Client: How does a nanobody grip a surface where greasy and aromatic side chains lie among charged loops? The target is an Imm33-like domain-containing protein from Hymenobacter.

Target sequence: MAGFESFVEAQQQVCAAFDVEWKPFGFDAIVGVSRNLGQVPPTHGLRLVSEQDGVEWFLWSGEYTDADDFFEPVHASHLIERAPKVIRYLALSSGFRFLIDDAGYEDVWFDEALLLP

Starting nanobody: QVQLVESGGGLVQAGGSLRLSCAASGRTFSNLSFGWFRQAPGKERDIVAAISSGGGSTYYADSVKGRFTISRDNAKNTVYLQMNSLKPEDTAVYYCNAYNRIARVVGGFDSWGQGTQVTVSS

The two are predicted to dock like this:
Amino acid sequence: MAGFESFVEAQQQVCAAFDVEWKPFGFDAIVGVSRNLGQVPPTHGLRLVSEQDGVEWFLWSGEYTDADDFFEPVHASHLIERAPKVIRYLALSSGFRFLIDDAGYEDVWFDEALLLP
Amino acid sequence: QVQLVESGGGLVQAGGSLRLSCAASGRTFSNLSFGWFRQAPGKERDIVAAISSGGGSTYYADSVKGRFTISRDNAKNTVYLQMNSLKPEDTAVYYCNAYNRIARVVGGFDSWGQGTQVTVSS
């Protein structure tokens, strides 16, 4: 039922709540995801400052590990099935992080350390 | 997992130049960001410069902008700090730091070298 316009509206609402100018985040964009994304709570996300053609959003569920293959690149359209609840945050600017769970907990904040290289 | 060895420090007169090197081994160099930090006696360790894993983004502390240049050579697994127009206040032990940008903010691990002394005399 949730069409493209439904996701855009949710992104706009989140951006408004955090005083961020909404800019489209397209489903063709590449995001980094953990293999288990959406399978266990909680789900985390953070947005880095992009290098040329680099991935900005990194999303994972459960425990983070520093393994070289922890994140896999996928198109954001894959999130429609894997973790639809994260899509609303993806229009937030670089430096934003979020933490959500299956029970309605939501934490969204800006972390200026993400703006450093 | 990553081993870092700094070199290139020494004694230099004010106005002079030094080039520090940080050789990395043991892990995939191209996936890591690097920073140079320095610690003067009685002071905390402060960031001097940082460079992203792809080399396209850099950061410099205000006290060194225009004088210092960080760079990396992925073929040699080495990070450099070119230090020009050195001043006595640049005297410190300089440390190379390797990190994953995500791990840095989520409480993961990073790696440090043993440091190289830079002494700038009047």

Consultant: It has to cover nonpolar patches while finding partners for the polar groups it buries. All structures and binding effects here are computed predictions, not experimental findings. Numbering is sequential along each chain. Substitutions are always in the nanobody, the residues they touch are the target's, and each variant is compared with the current lead.

Client: The first variant has lysine in place of Ser33, which grazes Pro117, and alanine in place of Arg101, which lies against Leu48 and Pro117 and hydrogen-bonds to the backbone of Val49, Leu114 and Leu116. Is predicted binding preserved, improved or reduced?

Consultant: Reduced. Lys33 reaches Pro117, but Ala101 keeps only Leu48. The lost hydrogen bonds may matter, though the lysine could also be responsible.

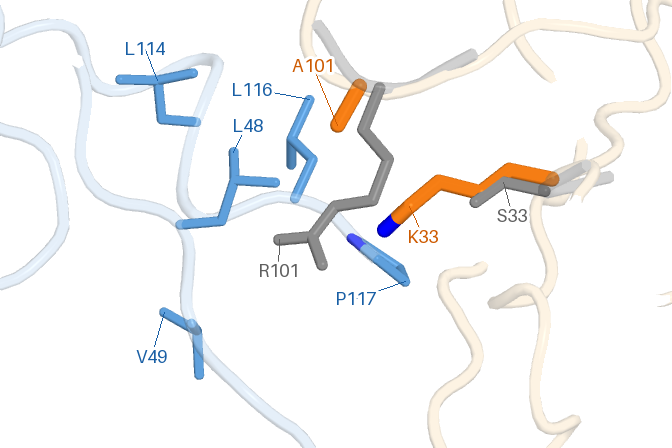
Alanine in place of Arg101 and lysine in place of Ser33 near Leu48 and Pro117, with old side chains gray, new ones orange and target residues blue. In every panel, a dashed line is a polar contact in that particular model; a bond that most other predictions lack is treated as absent in the text.

Client: Tyr59 rests on Leu116 and Pro117. Val105 touches Ala113 and Leu114, and its backbone bonds to Arg97. What's the likely effect of threonine in place of Tyr59 and isoleucine in place of Val105?

Consultant: Likely no real change. Thr59 keeps Pro117, and Ile105 covers the same nonpolar pair without the backbone bond. Both positions seem to have some latitude.

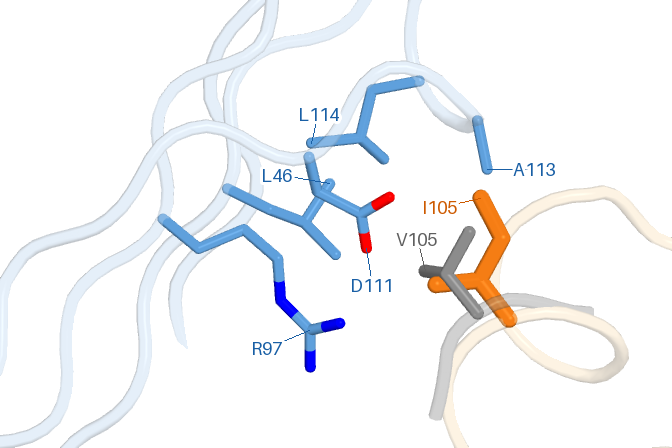
Isoleucine in place of Val105, beside Arg97, Ala113 and Leu114.

Client: Take histidine in place of Arg27, which forms a salt bridge with Asp68, and leucine in place of Arg101, the backbone-bonding residue over Leu48. Beneficial, detrimental or neutral?

Consultant: Neutral, by prediction. His27 only brushes Asp68, and Leu101 meets Leu48 and Leu114. Apparently neither arginine's polar contacts are indispensable.

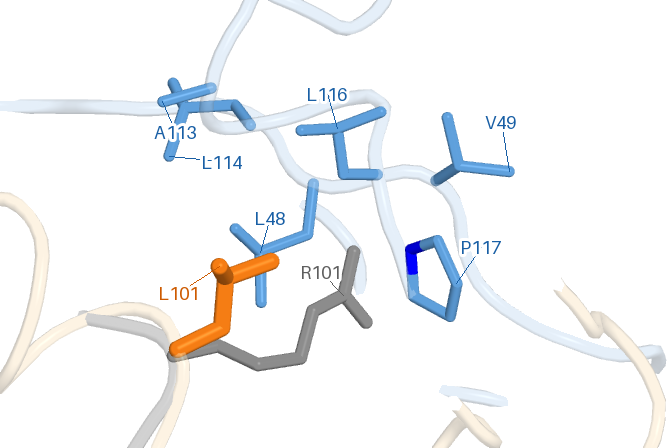
Leucine in place of Arg101, beside Leu48 and Leu114.

Client: Now lysine in place of Arg27, Asp68's partner; asparagine in place of Ser52, which bonds to Glu51 and touches Pro117; and tryptophan in place of Arg104, which bonds to Ala113's backbone. An improvement?

Consultant: No, a predicted regression. Lys27 pairs with both Asp66 and Asp68, and Trp104 meets Leu116, but the bonds from positions 52 and 104 disappear. Those losses may outweigh the extra salt bridge.

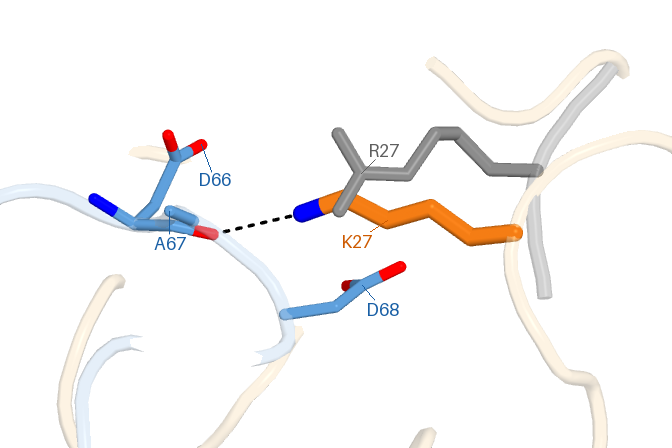
Lysine in place of Arg27, beside Asp66 and Asp68.

Client: Is binding preserved, improved or reduced with arginine in place of Asn100, which hydrogen-bonds to Tyr64, and tyrosine in place of Arg104, the partner of Ala113?

Consultant: Preserved, in the prediction. Arg100 forms salt bridges with Asp66 and Asp68, while Tyr104 hardly reaches Ala113. Exposed charge pairs compete with water, which may limit their value.

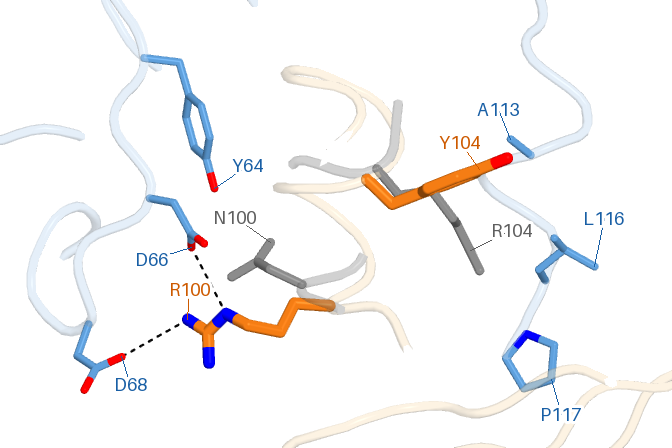
Arginine in place of Asn100 and tyrosine in place of Arg104, near Tyr64, Asp66, Asp68 and Ala113.

Client: What about glycine in place of Ser33, at the edge of Pro117, and arginine in place of Gly54, whose backbone bonds to Glu51?

Consultant: Likely no real change in binding. Gly33 makes no lasting contact. Arg54 keeps the backbone bond and lies along Glu51, so a flexible side chain seems tolerable there.

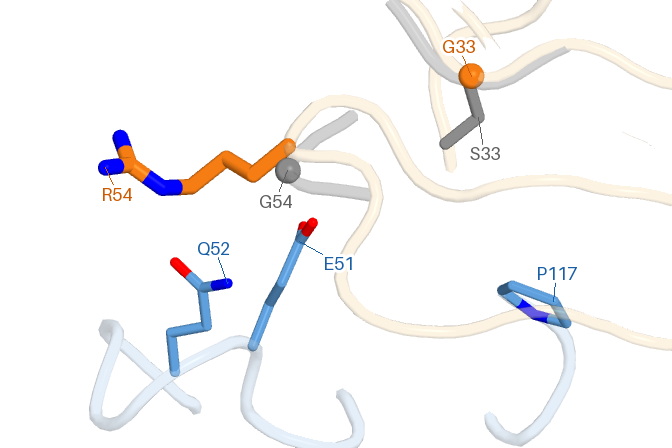
Arginine in place of Gly54 and glycine in place of Ser33, near Glu51 and Pro117.

Client: How would you label threonine in place of Ser57, which skims Pro117, proline in place of Arg101 over Leu48, and alanine in place of Val106, which sits on Trp60 and Tyr64?

Consultant: Predicted neutral. Thr57 settles against Pro117, Pro101 retains Leu48, and Ala106 still meets both rings. Arginine's hydrogen bonds again look expendable.

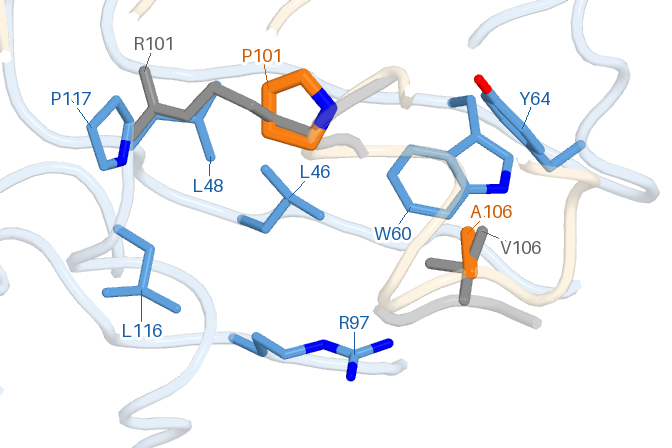
Proline in place of Arg101 and alanine in place of Val106, near Leu48, Trp60 and Tyr64.

Client: Ser52 and Gly54 bond to Glu51, and Gly56 grazes it. Do leucine in place of Ser52, tryptophan in place of Gly54 and tyrosine in place of Gly56 improve binding?

Consultant: No, a computed regression. Trp54 finds Val55, Phe58, Phe71 and Pro73, but both bonds to Glu51 go, Leu52 only brushes Pro117, and Tyr56 finds no steady partner. Bulk probably disrupts the fit of this CDR2 turn.

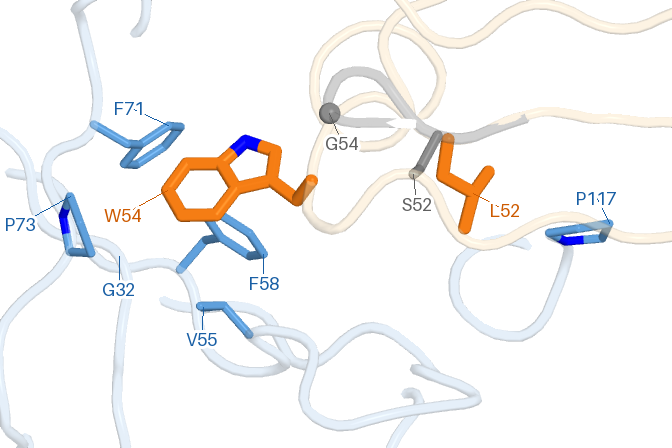
Tryptophan in place of Gly54 and leucine in place of Ser52, with the old binder laid onto the new pose, near Val55, Phe58, Phe71 and Pro117.

Client: Consider alanine in place of Val106, on Trp60 and Tyr64, with aspartate in place of Phe109, which skims Asp66. Preserved, improved or reduced?

Consultant: Predicted binding is preserved. Ala106 keeps only Tyr64, and Asp109 stays at the fringe, probably too peripheral for repulsion from Asp66 to matter.

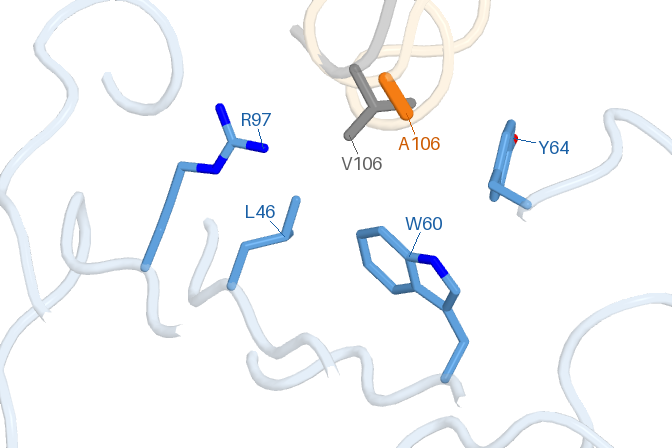
Alanine in place of Val106, beside Trp60 and Tyr64.

Client: What's the likely effect of tyrosine in place of Ser53, which hardly touches Glu51, with proline in place of Arg101, over Leu48 and Pro117?

Consultant: Likely a gain in binding, and this becomes the current lead. Tyr53 lies against Leu48 and Glu51 and bonds to Val55's backbone, while Pro101 keeps Leu48. The nanobody's Thr28 and Asn31 also gain bonds to Asp68. Tyrosine's ring and hydroxyl plausibly suit this mixed surface, though neither substitution is tested alone.

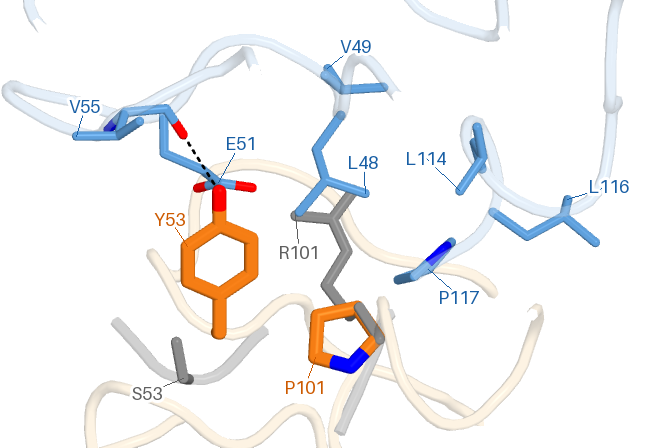
Proline in place of Arg101 and tyrosine in place of Ser53, near Leu48, Glu51 and Val55.

Client: Next come histidine in place of Asn31, bonded to Asp68; aspartate in place of Pro101, on Leu48; and arginine in place of Ile102, nestled among Leu46, Phe58, Tyr64 and Phe71. Which label?

Consultant: Strongly detrimental, by prediction. No reliable binding arrangement emerges, so new contacts can't be described. Putting charges against nonpolar side chains is a plausible cause.

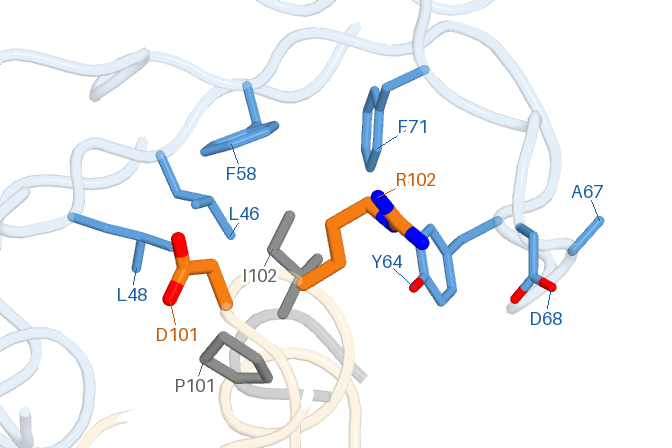
Arginine in place of Ile102 and aspartate in place of Pro101, near Leu46, Leu48, Phe58, Tyr64 and Phe71.

Client: Is there an improvement with tyrosine in place of Gly54, bonded to Glu51, and glutamate in place of Val106, on Trp60 and Tyr64?

Consultant: No, a large predicted regression. Glu106 keeps both rings and adds a salt bridge with Arg97. Tyr54 reaches Val55 and Phe58, but Glu51 loses its bonds from nanobody positions 52 and 54. That echoes the tryptophan variant and casts suspicion on the ring at 54.

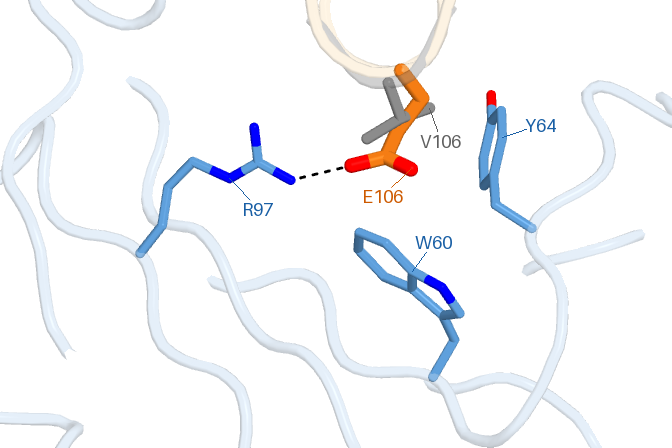
Glutamate in place of Val106, beside Trp60, Tyr64 and Arg97.

Client: And serine in place of Asn31, Asp68's partner, with alanine in place of Val106, on those same rings? Preserved, improved or reduced?

Consultant: Reduced, in the prediction. Ala106 still touches both rings, but Ser31 loses the bond to Asp68, and the nanobody's Asn100 loses one to Asp66. Since Ala106 appears in neutral variants, the weakened polar contacts are the likelier cause.

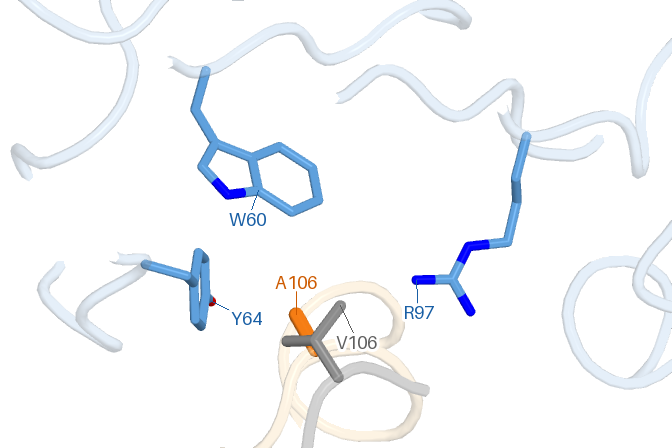
Alanine in place of Val106, near Trp60, Tyr64 and Arg97.

Client: What would you expect from valine in place of Ala50, on Pro117; threonine in place of Ser57, grazing Glu51 and Pro117; and glutamate in place of Val106, on Trp60 and Tyr64?

Consultant: Likely a gain in binding, so all three join the current lead. Val50 covers Leu116 and Pro117, and Thr57 meets Leu116. Glu106 lies along the rings and pairs with Arg97. Fuller nonpolar contact and the salt bridge may both help, and glutamate alone seems unlikely to explain the earlier loss with Tyr54.

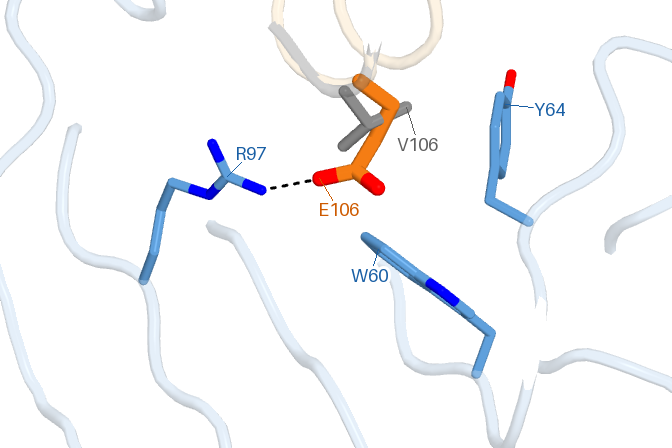
Glutamate in place of Val106, near Trp60, Tyr64 and Arg97.

Client: Choose a label for threonine in place of Asn31, now only brushing Asp68; serine in place of Gly55, whose backbone bonds to Glu51; and serine in place of Glu106, Arg97's partner.

Consultant: Predicted to be strongly detrimental, with no dependable model of the complex. Serine can't form the salt bridge, and the turn may need glycine's flexibility, but the causes can't be separated.

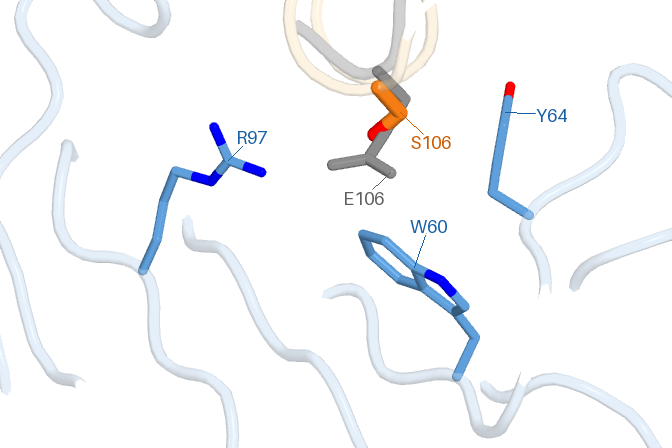
Serine in place of Glu106, beside Trp60, Tyr64 and Arg97.

Client: Does binding improve with leucine in place of Pro101, on Leu48, and tyrosine in place of Arg104, which now skims Pro117?

Consultant: No, a large computed regression. Leu101 touches Leu48 and Leu114, and Tyr104 has no lasting contact. Elsewhere, Thr57 leaves the target's Leu116 and Val105 leaves its Arg97. Both new residues appear in earlier neutral variants, and the contacts don't clearly explain the drop. Perhaps this lead relies on proline to shape CDR3.

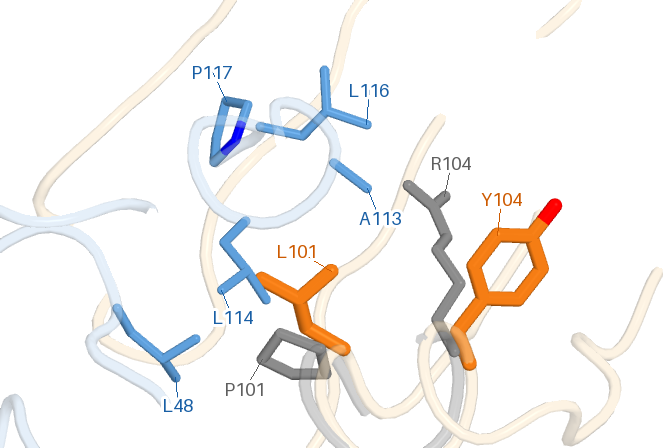
Leucine in place of Pro101 and tyrosine in place of Arg104, near Leu48, Leu114 and Pro117.

Client: Take histidine in place of Gly55, bonded to Glu51, and leucine in place of Glu106, which touches Trp60, Tyr64 and Arg97. Preserved, improved or reduced?

Consultant: Greatly reduced, by prediction. His55 only grazes Glu51 and Gln52, while Leu106 keeps the rings without the salt bridge. Either loss could matter, since these positions again change together.

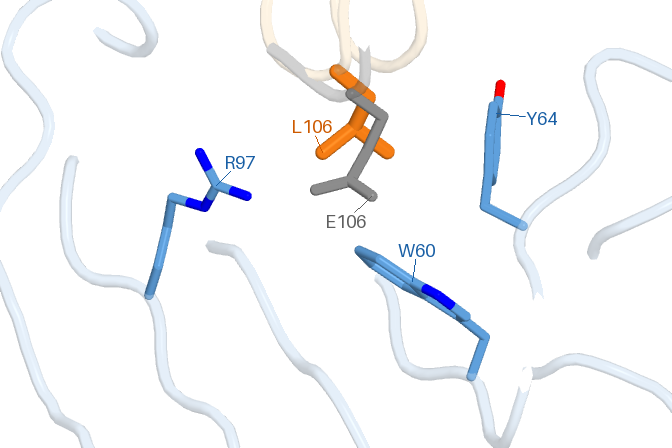
Leucine in place of Glu106, beside Trp60, Tyr64 and Arg97.

Client: What's the likely effect of tyrosine in place of Leu32 and asparagine in place of Ser33, where neither old residue steadily touches the target?

Consultant: Likely a gain in binding, making this the current lead. Tyr32 just brushes Asp66, and Asn33 just brushes Leu116. Such faint contacts don't explain the gain, which might come from loop shape.

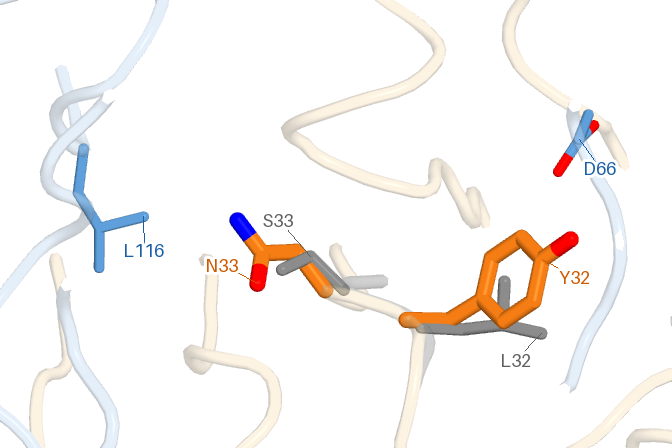
Asparagine in place of Ser33 and tyrosine in place of Leu32, near Asp66 and Leu116.

Client: Which design is best overall?

Consultant: That one, which carries Tyr32, Asn33, Val50, Tyr53, Thr57, Pro101 and Glu106. It is predicted to bind far better than the start, with a confidently modelled interface.

Final sequence: QVQLVESGGGLVQAGGSLRLSCAASGRTFSNYNFGWFRQAPGKERDIVAVISYGGGTTYYADSVKGRFTISRDNAKNTVYLQMNSLKPEDTAVYYCNAYNPIARVEGGFDSWGQGTQVTVSS

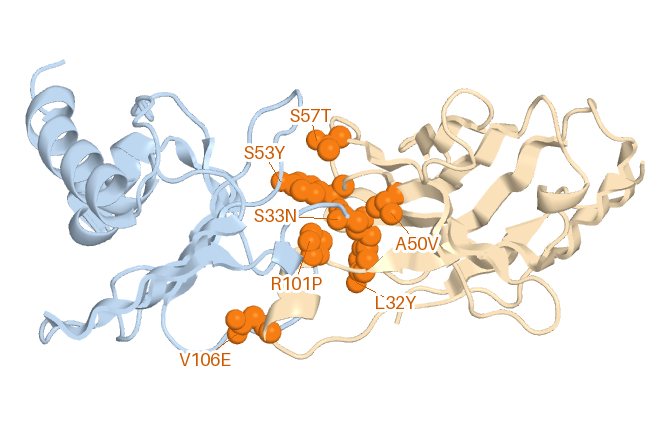
The final complex, with the target pale blue, the binder pale orange and side chains that differ from the start as orange spheres.

Client: So what does this target want from a binder?

Consultant: The predictions favor a nonpolar core with well-placed polar partners around it. In CDR3, Ile102 fits among the target's Leu46, Leu48, Phe58, Trp60, Tyr64 and Phe71. Pro101 covers Leu48, Val105 covers Ala113 and Leu114, and Glu106 lies along the aromatic rings to reach Arg97.

In CDR2, they favor tyrosine at 53 against the target's Leu48 and Phe58, and small residues at 52 and 54 through 56 that hydrogen-bond to its Glu51. The nanobody's Val50 and Thr57 supply branched side chains for the target's Leu116 and Pro117 patch. In CDR1, Arg27, Thr28 and Asn31 provide charge and hydrogen bonds for the acidic loop around the target's Asp68.

They argue against charging nanobody positions 101 and 102 together, putting aromatic rings at 54, or giving up Gly55 along with Glu106. Extra salt bridges to the acidic loop bring no evident gain. Because the substitutions come in groups, these preferences are firmer for combinations than for any single residue.